The target is the KH domain-containing protein of Toxocara canis, and the sequence used may be a single domain of it: MSCTQVPDAIVGAVLGPKAKTLAEIQHLSGCKVEVHKRGAIAGQGNRLISLTGEADCIRNGRLMIEKVINDEQARRNQQAHHTRGSFL

The starting binder was a nanobody, numbered here sequentially along the chain: QVQLQESGGGLVQPGGSLRLSCSASGSISSFLAMGWYRQALGKQRELVANIFSNGNTRYIDSVKGRFTISRDNAKNMVYLQMNSLKPEDTAVYFCNAYRRVSSPPFPFGDYWGQGTQVTVSS

Co-folded model of the target and the binder:
Amino acid sequence: MSCTQVPDAIVGAVLGPKAKTLAEIQHLSGCKVEVHKRGAIAGQGNRLISLTGEADCIRNGRLMIEKVINDEQARRNQQAHHTRGSFL
Amino acid sequence: QVQLQESGGGLVQPGGSLRLSCSASGSISSFLAMGWYRQALGKQRELVANIFSNGNTRYIDSVKGRFTISRDNAKNMVYLQMNSLKPEDTAVYFCNAYRRVSSPPFPFGDYWGQGTQVTVSS
Repeated sequence: MSCTQVPDAIVGAVLGPKAKTLAEIQHLSGCKVEVHKRGAIAGQGNRLISLTGEADCIRNGRLMIEKVINDEQARRNQQAHHTRGSFL
Repeated sequence: QVQLQESGGGLVQPGGSLRLSCSASGSISSFLAMGWYRQALGKQRELVANIFSNGNTRYIDSVKGRFTISRDNAKNMVYLQMNSLKPEDTAVYFCNAYRRVSSPPFPFGDYWGQGTQVTVSS
């Protein structure tokens, strides 16, 4: 089992619409992925994500989750930069 | 748009070997994963093996040690070496490619070949 934390504001990208992104991550990686409820980590604005399965499957699952998070962060940074320049 | 085309299927005896090839009409280096699925008559399509962009491979338990997936980015090819074939490996084998994990807007879906028949029979 492996765990990681994701800012609460970004965790929706890992789930995707109707949890479809999460389903794709589990299918392609072969590991179970659980996004825990708020409060599983005391005093933090982060969500706990746990990955369960064989080591190779967990490695692939982590790669996919990291890709989703990085793409979402990059998209928000580009949008925020463009919006800030327009509405300051 | 990427087109995938499988080849190398056929009839073999139990214990025999086949090498399946999947040719892509474009660069495969941009895909997150490529793989092989199979569908036996009257059964649901199932994953056999996949290979991720970082080189990691995964196999279903029934083919571990017998099948090997590989890719050649320069030739835009993915291969499935199938050794020690058994009658239960009889199926149509499909090449599949996956560009990226879904994100809004939803990315274009999986790419699939038309399939190649593998028959293992005495």

Every structure and outcome below is a computed prediction, untested by experiment.

The first trial, Y98W/F106Y/P107S in the binder's CDR3, gave a predicted gain over the starting design. Y98 had lain against target E24 and L28, whereas the tryptophan rested on L28 alone. Binder residue 106 moved from target K20 to R75, and S107 grazed target K20, T21 and E24 where proline had made no steady contact. The pose shifted, bringing binder R100 onto target V68, so no single mutation could take the credit. This design became the incumbent.

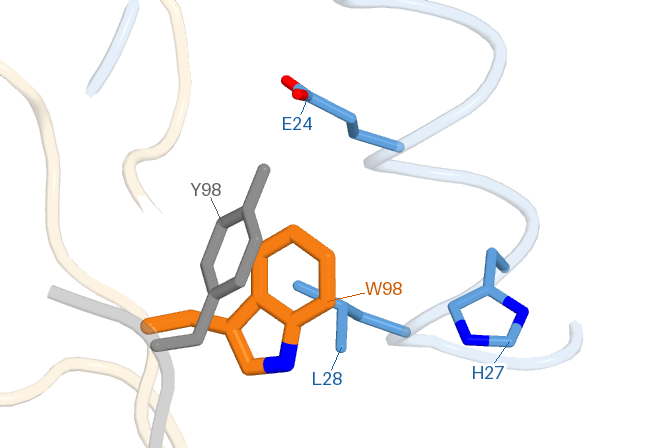
Y98W beside target E24, H27 and L28, with the old side chain gray, the new one orange and target residues blue. These views use one predicted model apiece and draw its polar contacts as dashes; the text goes by what most predictions agree on, which may be fewer bonds.

L32I/R58S/F108L scored far below the incumbent, and the binder could no longer be placed reliably. In CDR1, L32 had covered target L63 and M64. In CDR2, R58 had hydrogen-bonded to the backbone of target H27 and lain along S29 and G30. In CDR3, F108 had contacted target T21, E24, M64 and V68. Serine lacks arginine's reach and leucine lacks the ring's breadth, so several supports may have gone together.

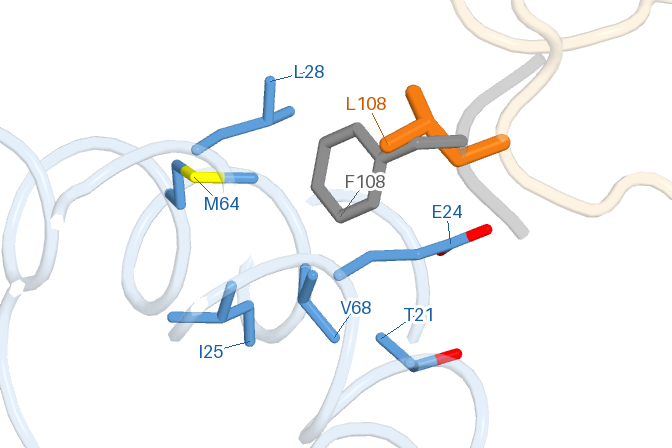
F108L laid onto the incumbent's pose, among target T21, E24, M64 and V68.

N50D/S53A/R100H brought a large predicted loss and left the pose uncertain. Binder N50 had hydrogen-bonded to the backbone of target L28, while S53 only brushed L63. Binder R100 had rested on target K67 and V68 and formed a salt bridge with D71. Aspartate cannot donate hydrogen bonds as asparagine does, and histidine is short and mostly neutral, so either change could have removed a polar anchor.

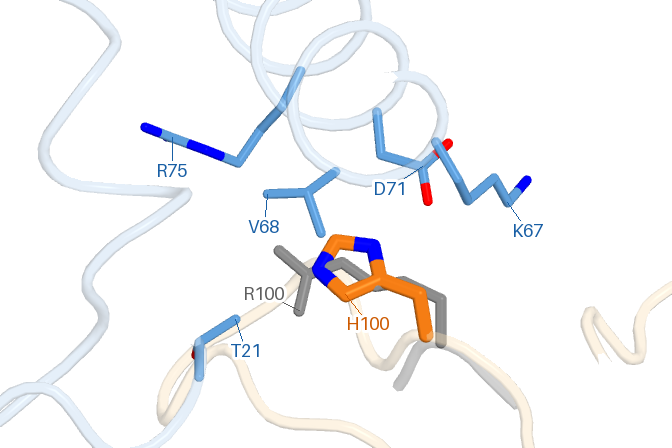
R100H near target K67, V68, D71 and R75.

L32I/F52Q was predicted to destabilize the complex severely, and no dependable pose emerged. Binder F52, in CDR2, had sat against target L28, N60, L63 and M64, sharing the last two with binder L32. A polar glutamine probably suited this largely hydrophobic patch poorly, although isoleucine's branching may also have disturbed the fit.

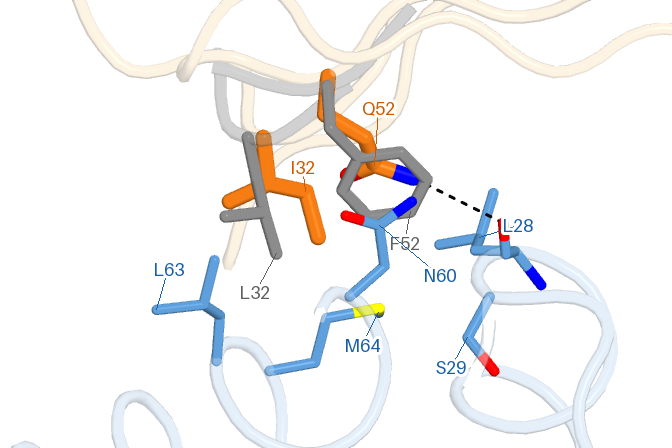
F52Q and L32I facing target L28, N60, L63 and M64.

With F52Y/F108A, the design scored far below the incumbent and its placement was unresolved. Both binder phenylalanines had touched target M64. Alanine removed the ring that had spanned the target's helices from T21 to V68, while tyrosine added a hydroxyl that may have found no room or partner.

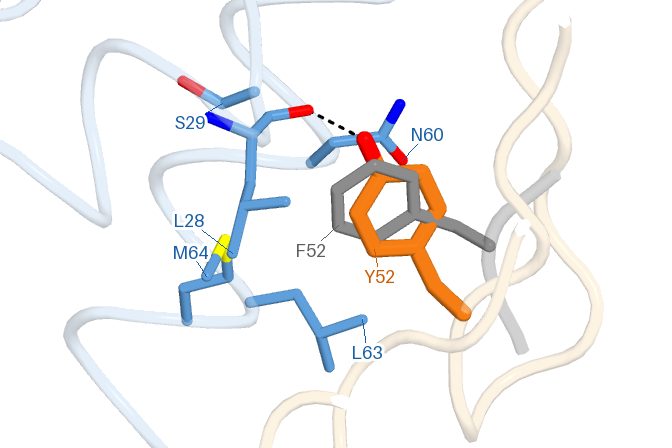
F52Y beside target L28, N60, L63 and M64.

A large predicted loss followed from S53G/P105I, with no trustworthy pose. Binder S53 had been in marginal contact with target L63, as had P105 with target P17, so the contacts did not explain the result. Introducing glycine and removing proline both loosen a backbone, which may have altered CDR2 and CDR3.

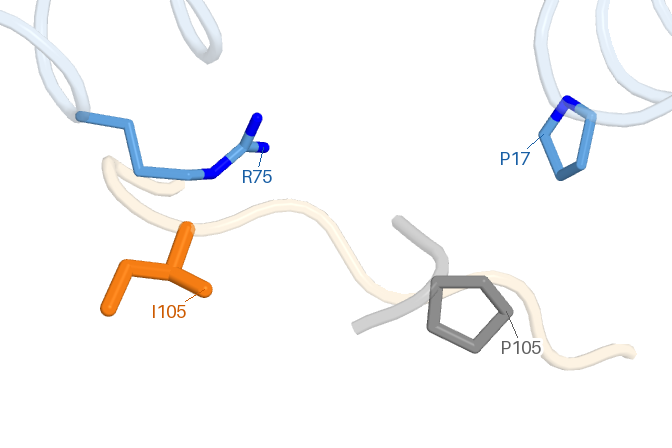
P105I overlaid on the incumbent's pose, near target P17 and R75.

L32R/N54T/Y106R was predicted to destabilize the complex greatly, leaving no credible placement. Binder N54 had hydrogen-bonded to target N60 and touched L63. One new arginine replaced the leucine on hydrophobic target L63 and M64, and the other replaced the tyrosine on target R75. Burial of charge and repulsion were both plausible costs, but the threonine's effect could not be separated from them.

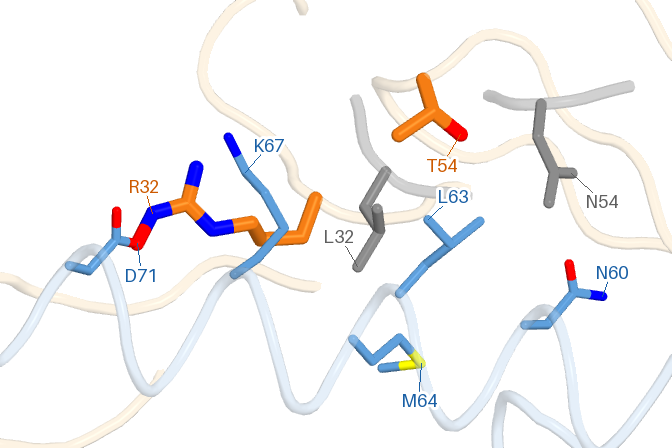
L32R and N54T near target N60, L63, M64 and K67.

F52L/W98G fell far below the incumbent, and the model found no convincing arrangement. Both binder rings had leaned on target L28. Leucine kept a smaller hydrophobic side chain and glycine kept none, probably leaving that part of the target helix poorly covered.

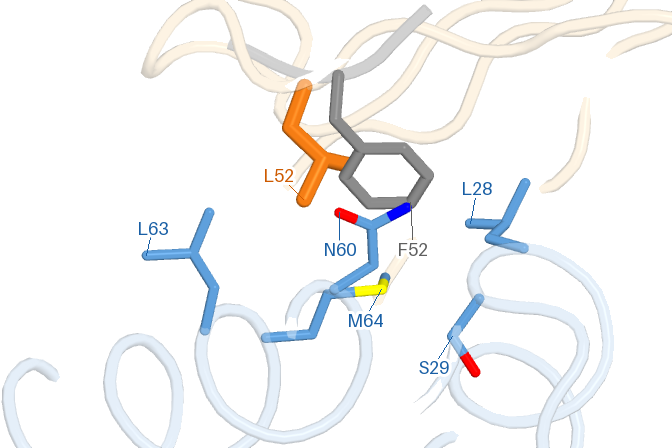
F52L facing target L28, N60, L63 and M64.

N56R/S107W produced a large predicted loss, with the binding mode in doubt. Binder N56, in CDR2, had lain against target N60 and hydrogen-bonded to it, while S107 skimmed target K20, T21 and E24. Both replacements were much bulkier and may have crowded the interface, and the arginine also brought positive charge near target R59.

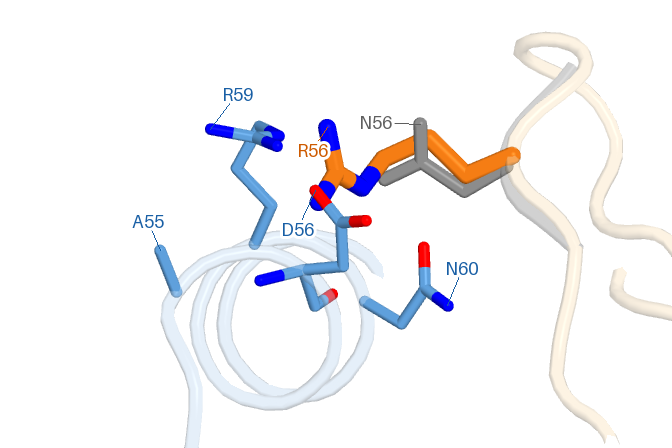
N56R superimposed on the incumbent's pose, near target D56, R59 and N60.

V101G/Y106F scored below the incumbent. Binder residue 101, in CDR3, had no steady target contact before or after, and the ring at 106 stayed on target R75. Elsewhere, binder N54 lost its hydrogen bond to target N60. The local contacts left open whether the missing hydroxyl or a looser loop was responsible.

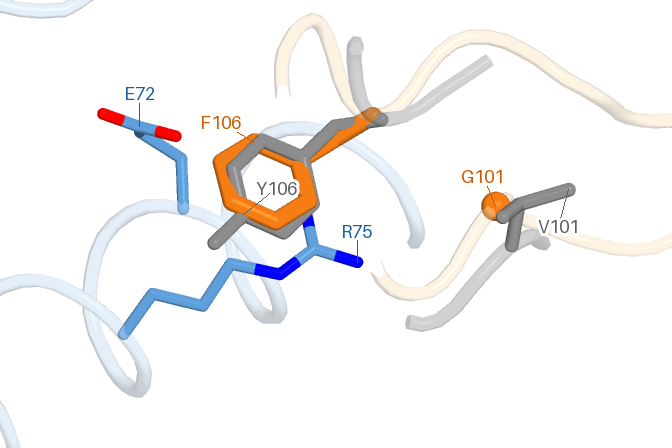
Y106F and V101G, with target E72 and R75.

N56V/R58G/F108I was predicted to destabilize the complex substantially, and no reliable pose remained. Valine could not reproduce the hydrogen bond from binder N56 to target N60, nor glycine that from binder R58 to the target H27 backbone. Isoleucine kept position 108 hydrophobic but offered less surface to target M64 and V68. Any of these could have mattered.

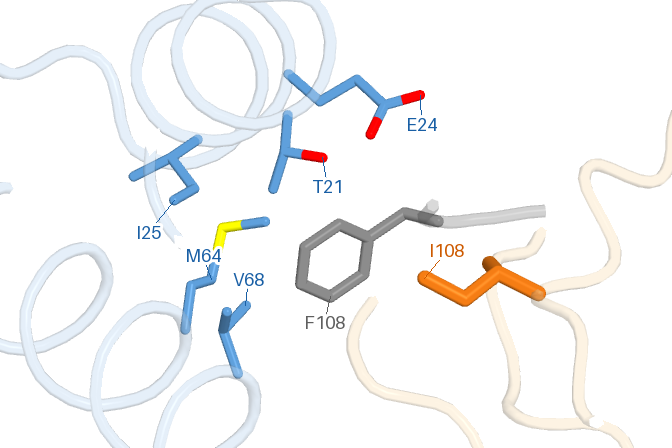
F108I placed on the incumbent's pose, among target T21, E24, M64 and V68.

R58Q/F108Y also gave a large predicted loss and an undetermined pose. Glutamine can donate hydrogen bonds but may have been too short to reach the target H27 backbone. Tyrosine preserved the ring while adding a polar tip near hydrophobic target M64 and V68. Even this conservative pair was poorly tolerated.

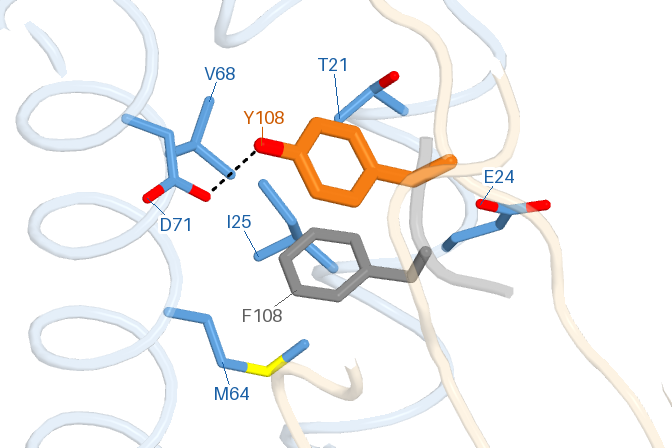
F108Y among target T21, E24, M64, V68 and D71.

W98I/P105I scored far below the incumbent. Binder I98 still touched target L28, I105 settled against target P17, and F108 added target I25. However, Y37 in the binder's framework lost both its hydrogen bond and its packing with target H27, and binder F52 left target L28. The large ring at 98 may have helped seat these neighbors, although the proline substitution could also have been responsible.

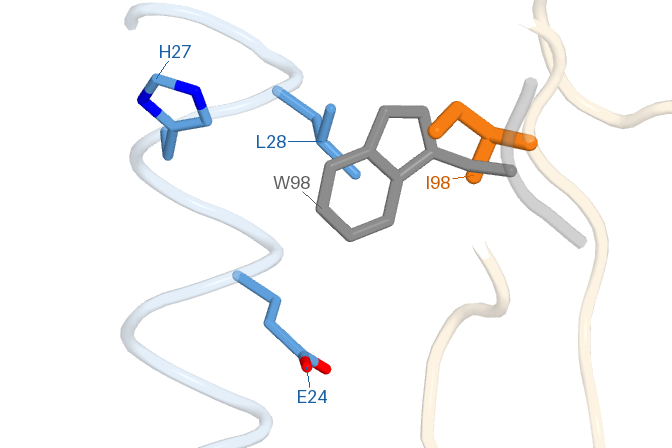
W98I beside target E24, H27 and L28.

For W98M/R100V/Y106D the predicted loss was large, and the binder had no well-defined position. The mutations removed the aromatic rings facing target L28 and R75, along with the charge that had paired with target D71. Aspartate might in principle have paired with target R75, but any such benefit was evidently insufficient.

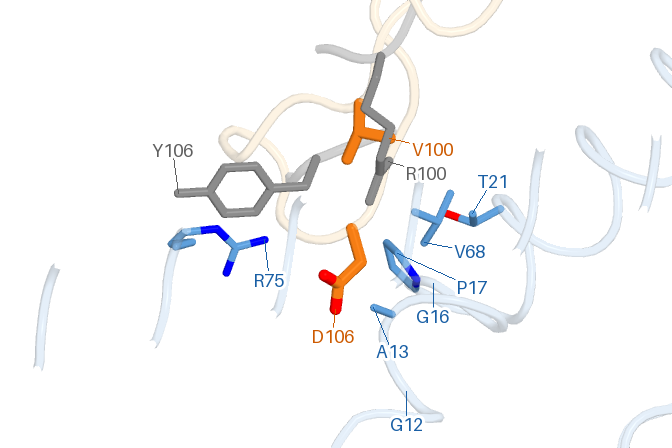
R100V and Y106D near target P17, T21, V68 and R75.

A33V/G109A was predicted to stabilize the complex and became the incumbent. In CDR1, A33 had made no steady contact, whereas valine reached target L28, plausibly filling a gap in the hydrophobic packing. Binder residue 109, in CDR3, stayed clear of the target, though alanine may have stiffened the loop. Binder N54 lost its hydrogen bond to target N60, binder N56 shifted its packing from target N60 to R59, and binder K64 formed a salt bridge with target E54.

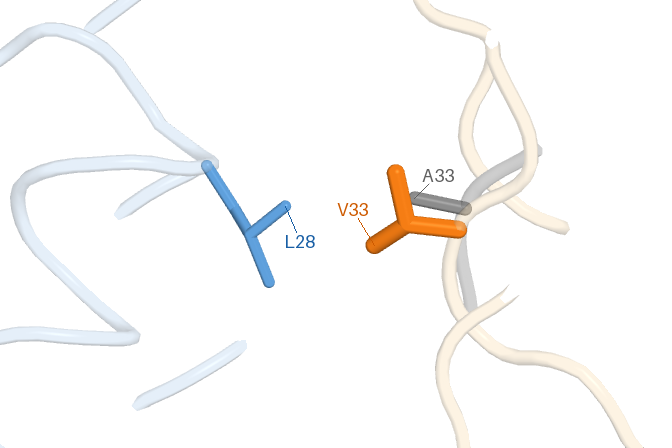
A33V next to target L28.

N54T/V101G gave a predicted gain and was carried forward. Binder N54 had by then only grazed target L63, whereas threonine, with its methyl group, rested against it. Residue 101 again made no steady contact. Binder S107 gained a hydrogen bond to target T21, although binder R100 drew close to the like-charged target R75. The contacts of binder F52, N56 and K64 with target L63, R59 and E54, respectively, disappeared. Both mutations had appeared in earlier losses, a reminder that a combination's result is no verdict on each member.

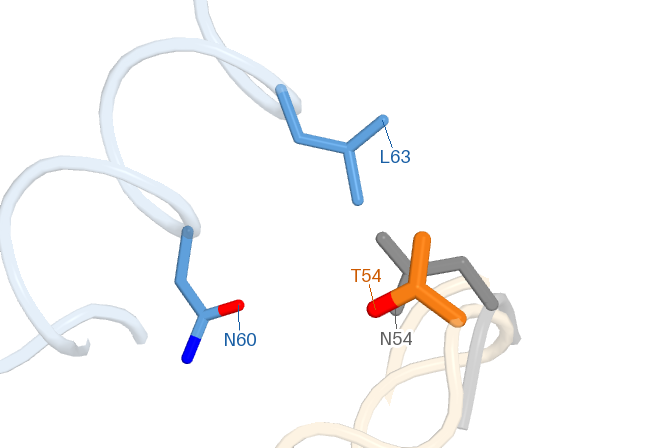
N54T beside target N60 and L63.

V33A/Y106F scored far below the incumbent. Alanine gave up the contact with target L28, while phenylalanine remained on target R75. Binder S107 lost its hydrogen bond to target T21, and new contacts from binder R58 to the target L28 backbone and from F108 to target I25 did not compensate. The result was consistent with a useful role for V33, but Y106F had now featured in two losses and may have shared the blame.

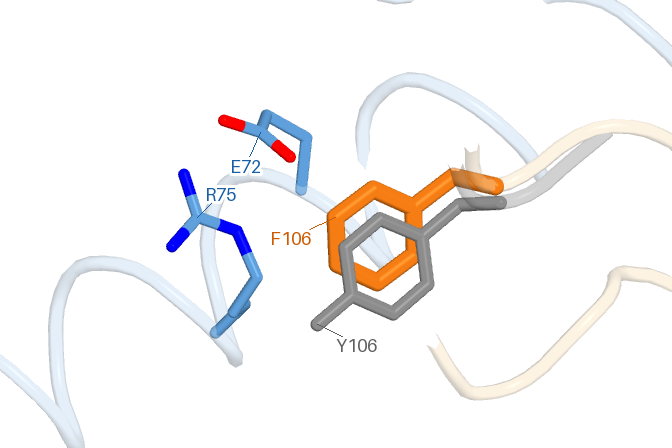
Y106F near target E72 and R75.

The best design overall carried A33V/N54T/Y98W/V101G/F106Y/P107S/G109A. It scored far above the starting nanobody, with moderate confidence in its predicted interface.

Its sequence was: QVQLQESGGGLVQPGGSLRLSCSASGSISSFLVMGWYRQALGKQRELVANIFSTGNTRYIDSVKGRFTISRDNAKNMVYLQMNSLKPEDTAVYFCNAWRRGSSPPYSFADYWGQGTQVTVSS

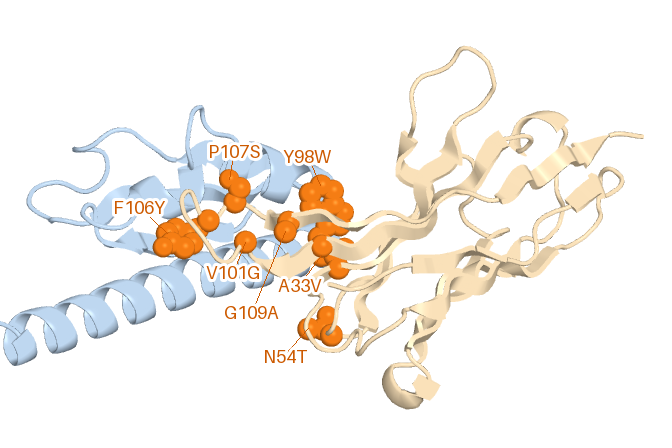
The final complex, with the target pale blue, the binder pale orange and side chains that differ from the start as orange spheres.

For this target, the predictions favor hydrophobic cover over the helical surface formed by L28, L63, M64 and V68. On the binder, that meant V33, F52 and W98 around target L28, L32 and T54 on target L63, and F108 reaching from target T21 and E24 to M64 and V68. At the edge, the favored design kept binder P105 on target P17 and Y106 on target R75.

They also favor polar side chains of the right reach around this core: binder Y37 and R58 for target H27, N50 for the L28 backbone, N56 for N60, S107 for T21, and a long, positive R100 for D71. The predictions argue against shrinking the aromatic rings, adding polarity to the hydrophobic patch, shortening the arginines or putting bulky residues at binder positions 56 and 107. Because every mutation was tested in combination, these preferences remain inferences.